# Antibody variants against the flagellar assembly factor FliW

The target is FliW from Campylobacterota: MQKYDVKGSILGFEDTLKVEISEIDELFSTIKDTDNEDIVFTIINPYALREYSFDLPSDIKVILGINEKSNVSVYNVVVIQKPLENSTINFLAPIVVNNDNNKIAQAVLDAKRHPDFGMTESIKSFKE

The starting antibody Fv, numbered sequentially along each chain: VH: QVQLQESGPGLVKPSETLSLTCTVSGFSNFISFVHWVRQAPGKGLEWLGVIHAQGITSYNTPFTSRLTISVDTSKNQFSLKLSSVTAADTAVYYCARSYNYYFDHWGQGTLVTVSS VL: EIVLTQSPDFQSVTPKEKVTITCRASQSKSFYFHWYQQKPDQSPKLLIKHASELASGIPSRFSGSGSGTDFTLTINSLEAEDAATYYCQQTRGLQRTFGQGTKLEIK

Predicted structure:
Amino acid sequence: MQKYDVKGSILGFEDTLKVEISEIDELFSTIKDTDNEDIVFTIINPYALREYSFDLPSDIKVILGINEKSNVSVYNVVVIQKPLENSTINFLAPIVVNNDNNKIAQAVLDAKRHPDFGMTESIKSFKE
Amino acid sequence: QVQLQESGPGLVKPSETLSLTCTVSGFSNFISFVHWVRQAPGKGLEWLGVIHAQGITSYNTPFTSRLTISVDTSKNQFSLKLSSVTAADTAVYYCARSYNYYFDHWGQGTLVTVSS
Amino acid sequence: EIVLTQSPDFQSVTPKEKVTITCRASQSKSFYFHWYQQKPDQSPKLLIKHASELASGIPSRFSGSGSGTDFTLTINSLEAEDAATYYCQQTRGLQRTFGQGTKLEIK
């Protein structure tokens, strides 16, 4: 399990300072607060569902130490529903990880610059 | 500036594995997909598959049993392996980057001939 | 399976004339379409993105239009350098499909 230092805050989990990311499968992973075991939430690999190109905000680049050669991972928070395909994803607020220095932050994207990204898009909408 | 360059052997024997590398620079690999496209002599473009640096792949249906696309992010290198080749696999092979769904940059292409 | 059919396959054209190339998808309304130009012995080059938006550095004589299953590339005053093969491309999820190509030659 890799541990990450949270920079800034993650929406809804503003007191979380250190996390572990555990892969469930190709699509889903979990983030756990290492200081509070009760805080666990589900994230998704967006690249399994769609093209997901965005301009990373410059303040996020700075606090994560990201440059062109950085080893970066991107996830999105998912709210799990039943059936699972109705689960919803916030594509306007990606979780960004710099794997070179084990720092993680949530970026907030400008909706005007990304008209194809929604705050509550279902997994089902990206399936045939 | 974004650059992609294909490399690998120009000649491959039938029944063997075609292996190519695409070296990329000028973009962060976490925001783009890298695709492989081929073009047989005198023919049109054929999309083979795609990879993202987070290990996600998708292949064109006819190639799912023979094609493997992989990435080494530490070297900014993307690889294509096509097994059990025949003369029908003779083509110019391109790698290309997609950003916002279209291919905005292409490599120069490399010809691979499948012959005894 | 989505099939893109371009029309015509080949056209011999006179400079300064207007040229129209069509691309028809076999299915669906929710695809992104792009156009590429390929000159002999060169890599393809992006021409039109998202059906109608000119790629950077492309002359304004090129334009694209269409929606649903029918898409059109137009060259409003053909230049000799426009002799090339033109491909439409459809995007669906992670999948890509090319049309068979349209070759333009100058008379």

All structures and binding effects described here are computed, not measured.

## Trial 1: VH isoleucine 56 to valine, VH tyrosine 99 to serine, VL lysine 29 to serine

In the starting design, VH Ile56 rests against target Glu26, Asn45, Tyr47 and Ala48. VH Tyr99 lies on target Ser53 and hydrogen-bonds to Asp55, while VL Lys29 makes no lasting contact. When they become valine, serine and serine respectively, binding is predicted to strengthen greatly, and this variant becomes the incumbent.

VH Val56 still touches target Tyr47 and Ala48, and the VH Ser99 backbone bonds to target Glu51. Smaller side chains may let the loops settle better, but no single mutation can be credited.

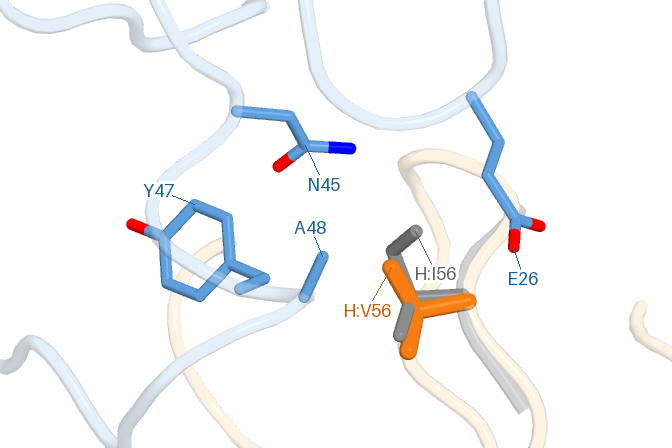
VH isoleucine 56 to valine, with the old side chain gray, the new one orange, and target Glu26, Asn45, Tyr47 and Ala48 blue. Only one of the repeated predictions is pictured each time, with dashes for its possible hydrogen bonds; the text follows the consensus of the predictions, so the two can differ.

## Trial 2: VL serine 29 to lysine

VL Ser29, which has no stable partner on FliW, reverts to lysine. Predicted binding is judged better than the incumbent's, and the lysine is carried forward.

It makes no lasting contact either, so the contacts leave the gain unexplained. The result does suggest that the first trial's benefit comes from one or both VH mutations.

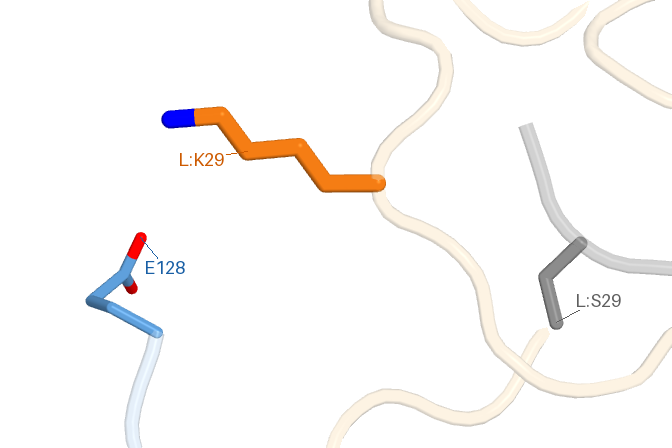
VL serine 29 to lysine, shown with target Glu128, the earlier binder superimposed on the new pose.

## Trial 3: VH serine 28 to aspartate

VH Ser28 only grazes target Glu68. Introducing aspartate lowers the predicted affinity, and the incumbent stands. The new residue finds no steady partner, perhaps because the two carboxylates repel.

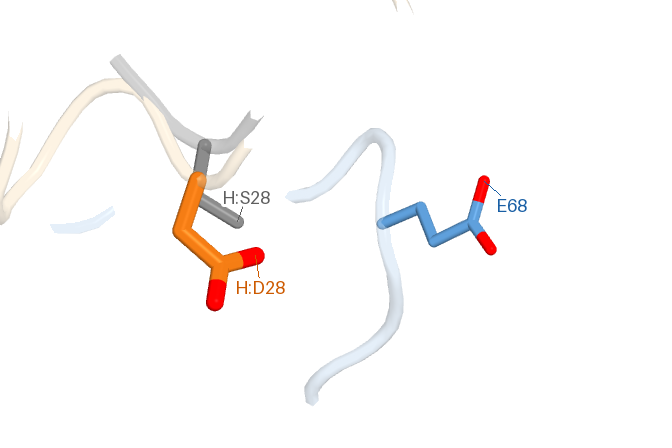
VH serine 28 to aspartate, shown with target Glu68.

## Trial 4: VH histidine 52 to tryptophan, VH serine 99 to valine, VL arginine 92 to asparagine

VH His52 lies against target Tyr47, the VH Ser99 backbone bonds to target Glu51, and VL Arg92 forms a salt bridge with target Glu128. When tryptophan, valine and asparagine replace them, binding is expected to weaken sharply.

The variant has no reliably modelled position on FliW and is set aside. Crowding or the lost charge could contribute, but the effects cannot be separated.

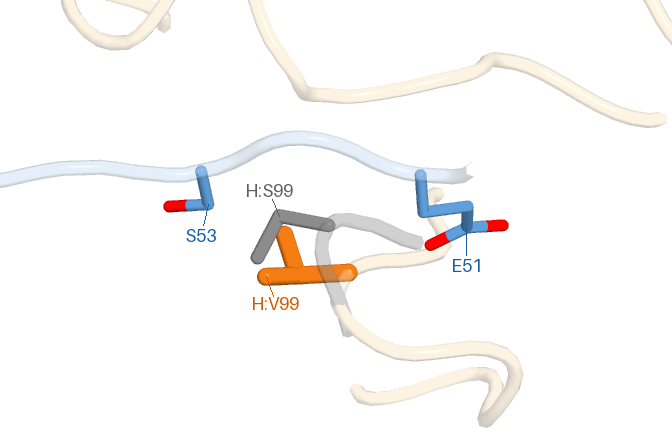
VH serine 99 to valine near target Glu51 and Ser53, the variant superimposed on the incumbent's pose.

## Trial 5: VH tyrosine 101 to alanine

VH Tyr101 presses against target Glu51 and shares hydrogen bonds with it that involve both backbones. Compared with the incumbent, the alanine variant is judged far worse in predicted binding.

VH Ala101 merely brushes target Glu51 and Asp116. The antibody shifts, and although new contacts form, VH Gln54 loses target Asn45 and Tyr47. The aromatic ring probably helps position the whole binder.

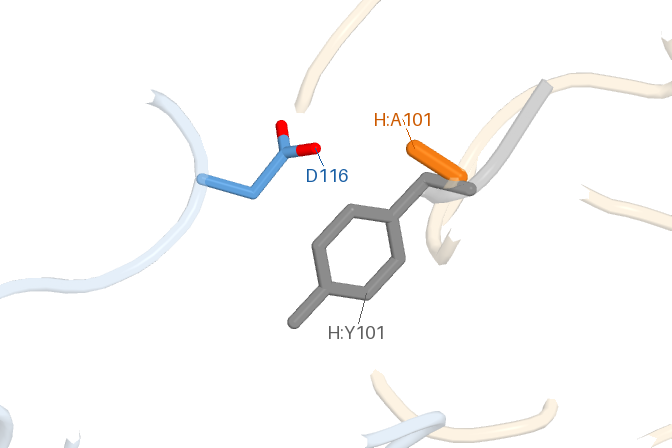
VH tyrosine 101 to alanine, shown with target Asp116, the earlier binder superimposed on the variant's pose.

## Trial 6: VH serine 99 to aspartate

VH Ser99 holds target Glu51 through its backbone. Introducing aspartate decreases the computed affinity, so serine stays. The aspartate scarcely reaches target Glu51 and Ser53, and its negative charge is probably unwelcome beside the glutamate.

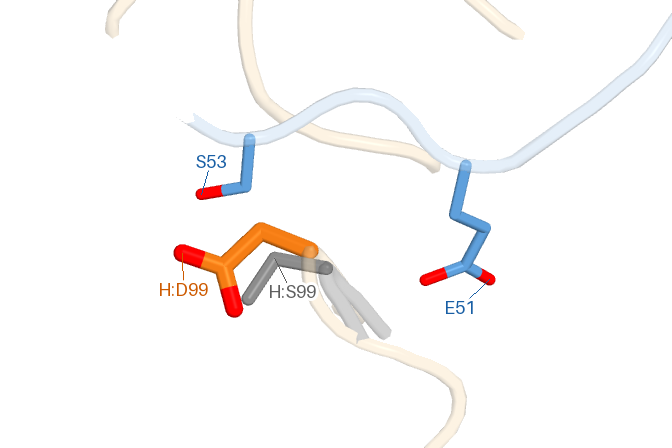
VH serine 99 to aspartate near target Glu51 and Ser53.

## Trial 7: VH histidine 52 to methionine

VH His52 sits against target Tyr47. When methionine takes its place, binding is predicted to weaken greatly. No dependable binding geometry emerges, so the new contacts are unknown. A flexible chain may be a poor substitute for a compact, flat ring against the tyrosine.

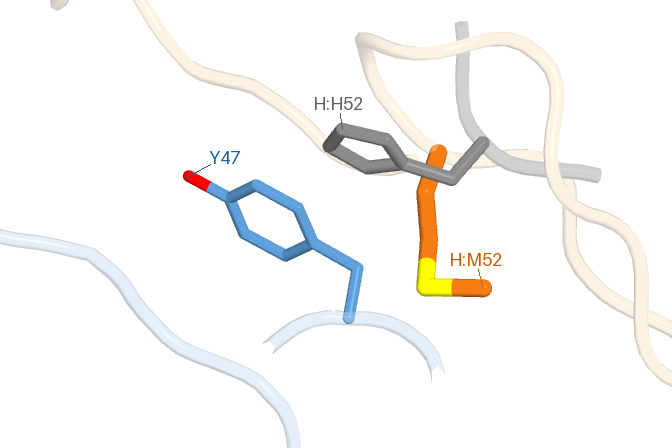
VH histidine 52 to methionine, shown with target Tyr47.

## Trial 8: VH serine 98 to tryptophan

VH Ser98 hydrogen-bonds to target Glu51. The tryptophan variant's modelled binding is judged far worse than the incumbent's.

The indole leans on the glutamate without replacing the bond, and the antibody moves. New backbone bonds form elsewhere, but VH Phe30 loses target Tyr47, Val72 and Val74. The site seems to have room only for a small polar group.

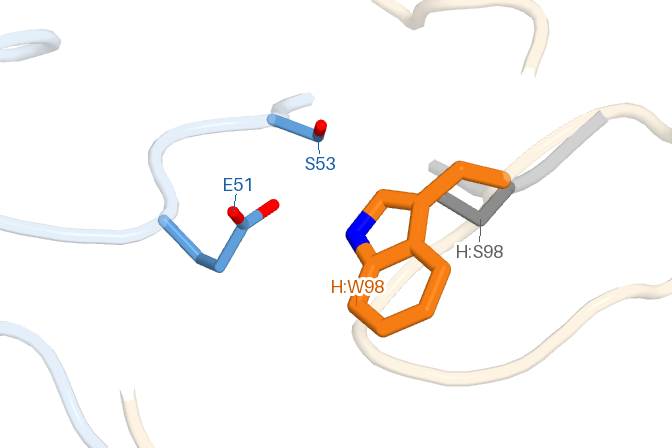
VH serine 98 to tryptophan near target Glu51 and Ser53, the earlier binder superimposed on the variant's pose.

## Trial 9: VH serine 99 to glycine

The bond from VH Ser99 to target Glu51 uses backbone atoms, which glycine also has. Introducing glycine sharply reduces the predicted affinity.

VH Gly99 only skims target Glu51 and Ser53, and VH Tyr101 loses its bond to the glutamate's backbone. Added flexibility probably unsettles the loop, so even a backbone contact can depend on the side chain.

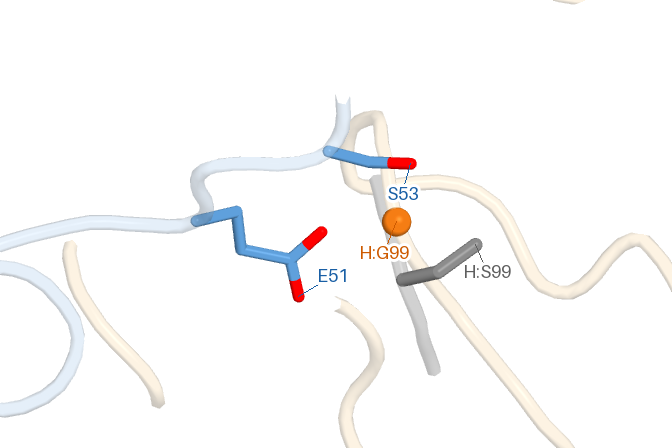
VH serine 99 to glycine near target Glu51 and Ser53.

## Trial 10: VH isoleucine 31 to asparagine

VH Ile31 rests on target Ser53. When it becomes asparagine, binding is expected to strengthen, and the variant takes over as incumbent.

VH Asn31 hydrogen-bonds to target Ser53 and the Phe54 backbone, while neighbouring VH Phe30 gains contact with target Leu56. An amide, able to donate and accept hydrogen bonds, likely suits this loop's polar groups better than a hydrocarbon does.

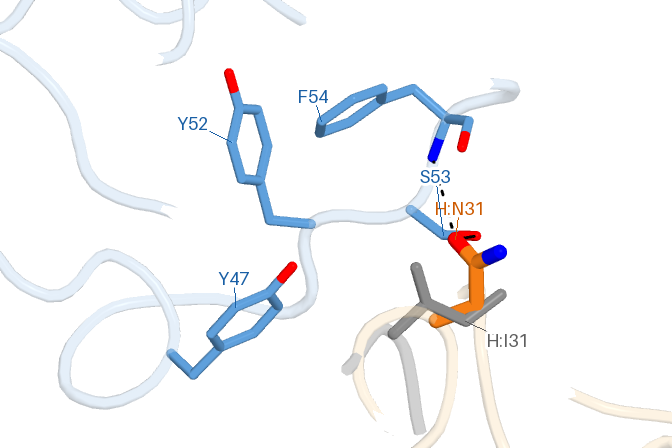
VH isoleucine 31 to asparagine among target Tyr47, Tyr52, Ser53 and Phe54.

## Trial 11: VH asparagine 100 to glycine

The backbone of VH Asn100 bonds to target Glu51. Against the new incumbent, the glycine variant is predicted to bind far worse.

VH Gly100 hardly meets the glutamate, and VH Tyr101 again loses its bond to that residue's backbone. Polar contacts gained elsewhere do not compensate. As at VH position 99, a loosened loop is a plausible cause.

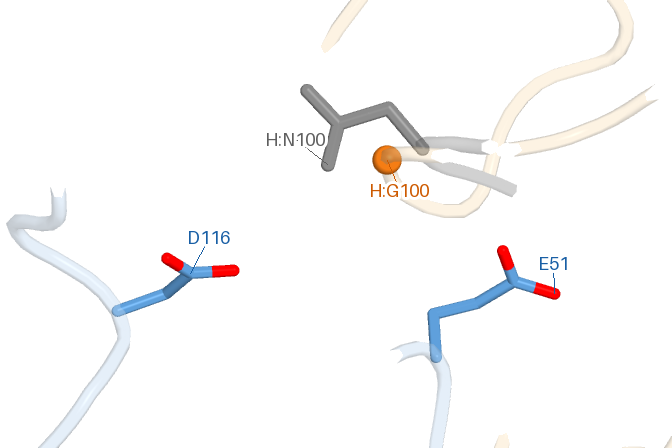
VH asparagine 100 to glycine, shown with target Glu51 and Asp116.

## Trial 12: VH histidine 52 to asparagine, glutamine 54 to glutamate, serine 99 to arginine

VH His52 touches target Tyr47, and VH Ser99 bonds to target Glu51. VH Gln54 fits against target Tyr47, Ser73 and Val74, hydrogen-bonding to Asn45 and the Val74 backbone. Introducing all three mutations greatly decreases the computed affinity.

The variant cannot be placed on FliW with confidence. Glutamate lacks glutamine's side-chain hydrogen-bond donor and asparagine lacks histidine's ring, but the loss cannot be assigned to any one mutation.

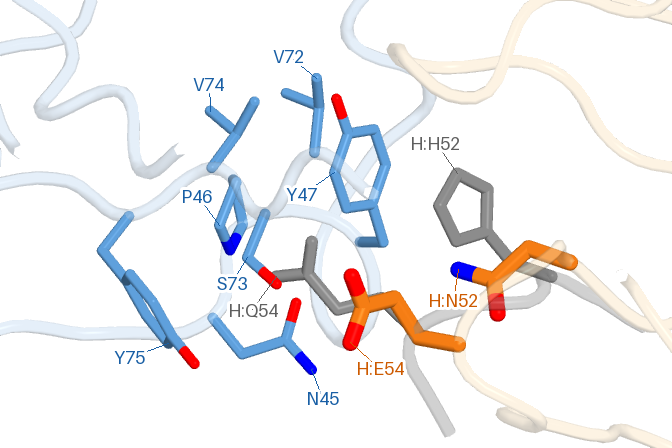
VH glutamine 54 to glutamate and histidine 52 to asparagine near target Asn45, Tyr47, Ser73 and Val74, superimposed on the incumbent's pose.

## Trial 13: VH phenylalanine 33 to tyrosine, VH serine 58 to histidine, VL lysine 29 to valine

VH Phe33 lies against target Tyr47 and Glu51, whereas VH Ser58 and VL Lys29 have no regular partners. When the three mutations are applied, binding is predicted to weaken greatly.

VH Tyr33 keeps the ring's contacts and adds a bond to the backbone of target Tyr52, while the other two positions stay unengaged. The antibody shifts, breaking the bonds from VH Asn31 to target Ser53 and from the VH Gln54 side chain to target Asn45. That displacement may explain the loss, whichever mutation drives it.

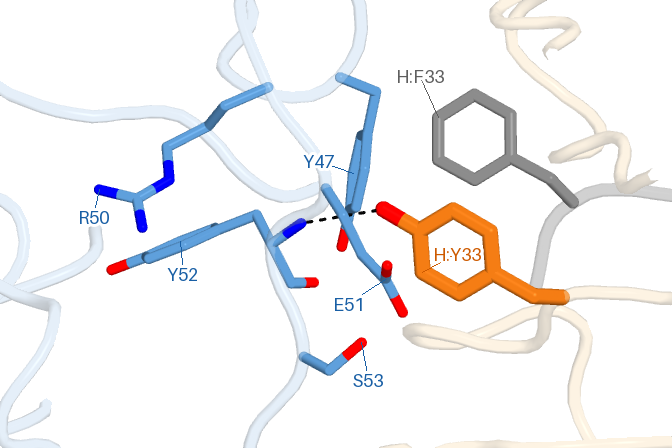
VH phenylalanine 33 to tyrosine among target Tyr47, Arg50, Glu51, Tyr52 and Ser53.

## Trial 14: VH serine 99 to arginine

Arginine alone now replaces VH Ser99, whose backbone bonds to target Glu51. Predicted binding is judged worse than the incumbent's.

VH Arg99 forms a salt bridge with target Asp55 and engages Ser53, but gives up Glu51. VH Asn31 also trades its side-chain bond to target Ser53 for a backbone one. The ion pair apparently does not repay these changes.

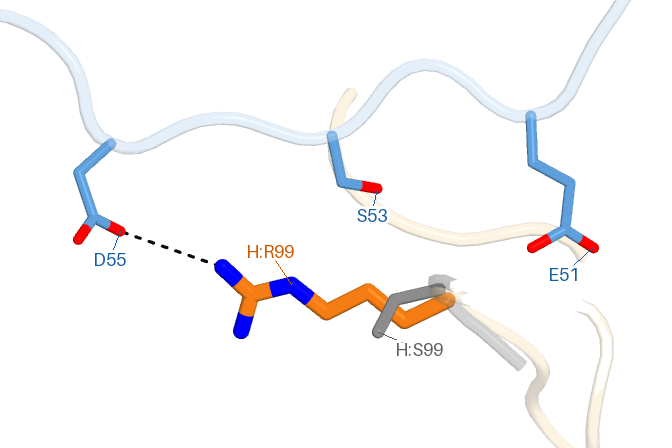
VH serine 99 to arginine near target Glu51, Ser53 and Asp55.

## What FliW wants from a binder

The best-ranked design is that of trial 10, predicted to bind far better than the start. It carries VH isoleucine 31 to asparagine, isoleucine 56 to valine and tyrosine 99 to serine, with VL unchanged.

Its sequence: VH: QVQLQESGPGLVKPSETLSLTCTVSGFSNFNSFVHWVRQAPGKGLEWLGVIHAQGVTSYNTPFTSRLTISVDTSKNQFSLKLSSVTAADTAVYYCARSSNYYFDHWGQGTLVTVSS VL: EIVLTQSPDFQSVTPKEKVTITCRASQSKSFYFHWYQQKPDQSPKLLIKHASELASGIPSRFSGSGSGTDFTLTINSLEAEDAATYYCQQTRGLQRTFGQGTKLEIK

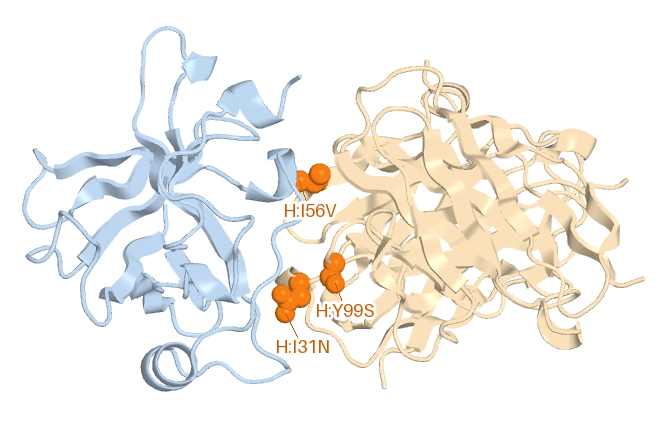
The whole final complex, with FliW pale blue, the antibody pale orange and side chains that differ from the start as orange spheres.

The predictions favor an interface built around target Glu51 and Tyr47. The glutamate takes hydrogen bonds from VH residues 98 to 101, largely through their backbone, and a salt bridge from VL Arg96. This loop does best with small serines at 98 and 99, asparagine at 100 and a tyrosine ring at 101.

Around target Tyr47, the favored design places the rings of VH Phe33 and His52, the amide of VH Gln54 and the compact VH Val56. VH Phe30 covers the hydrophobic target residues Phe54, Leu56, Val72 and Val74, and an amide at VH position 31 suits target Ser53 and the adjoining backbone.

The predictions disfavor glycine at VH 99 or 100, bulk at VH 98, either charge at VH 99, an acid at VH 28, and loss of the ring at VH 52 or 101. New contacts appear to be worth little when they displace those around target Glu51 and Tyr47.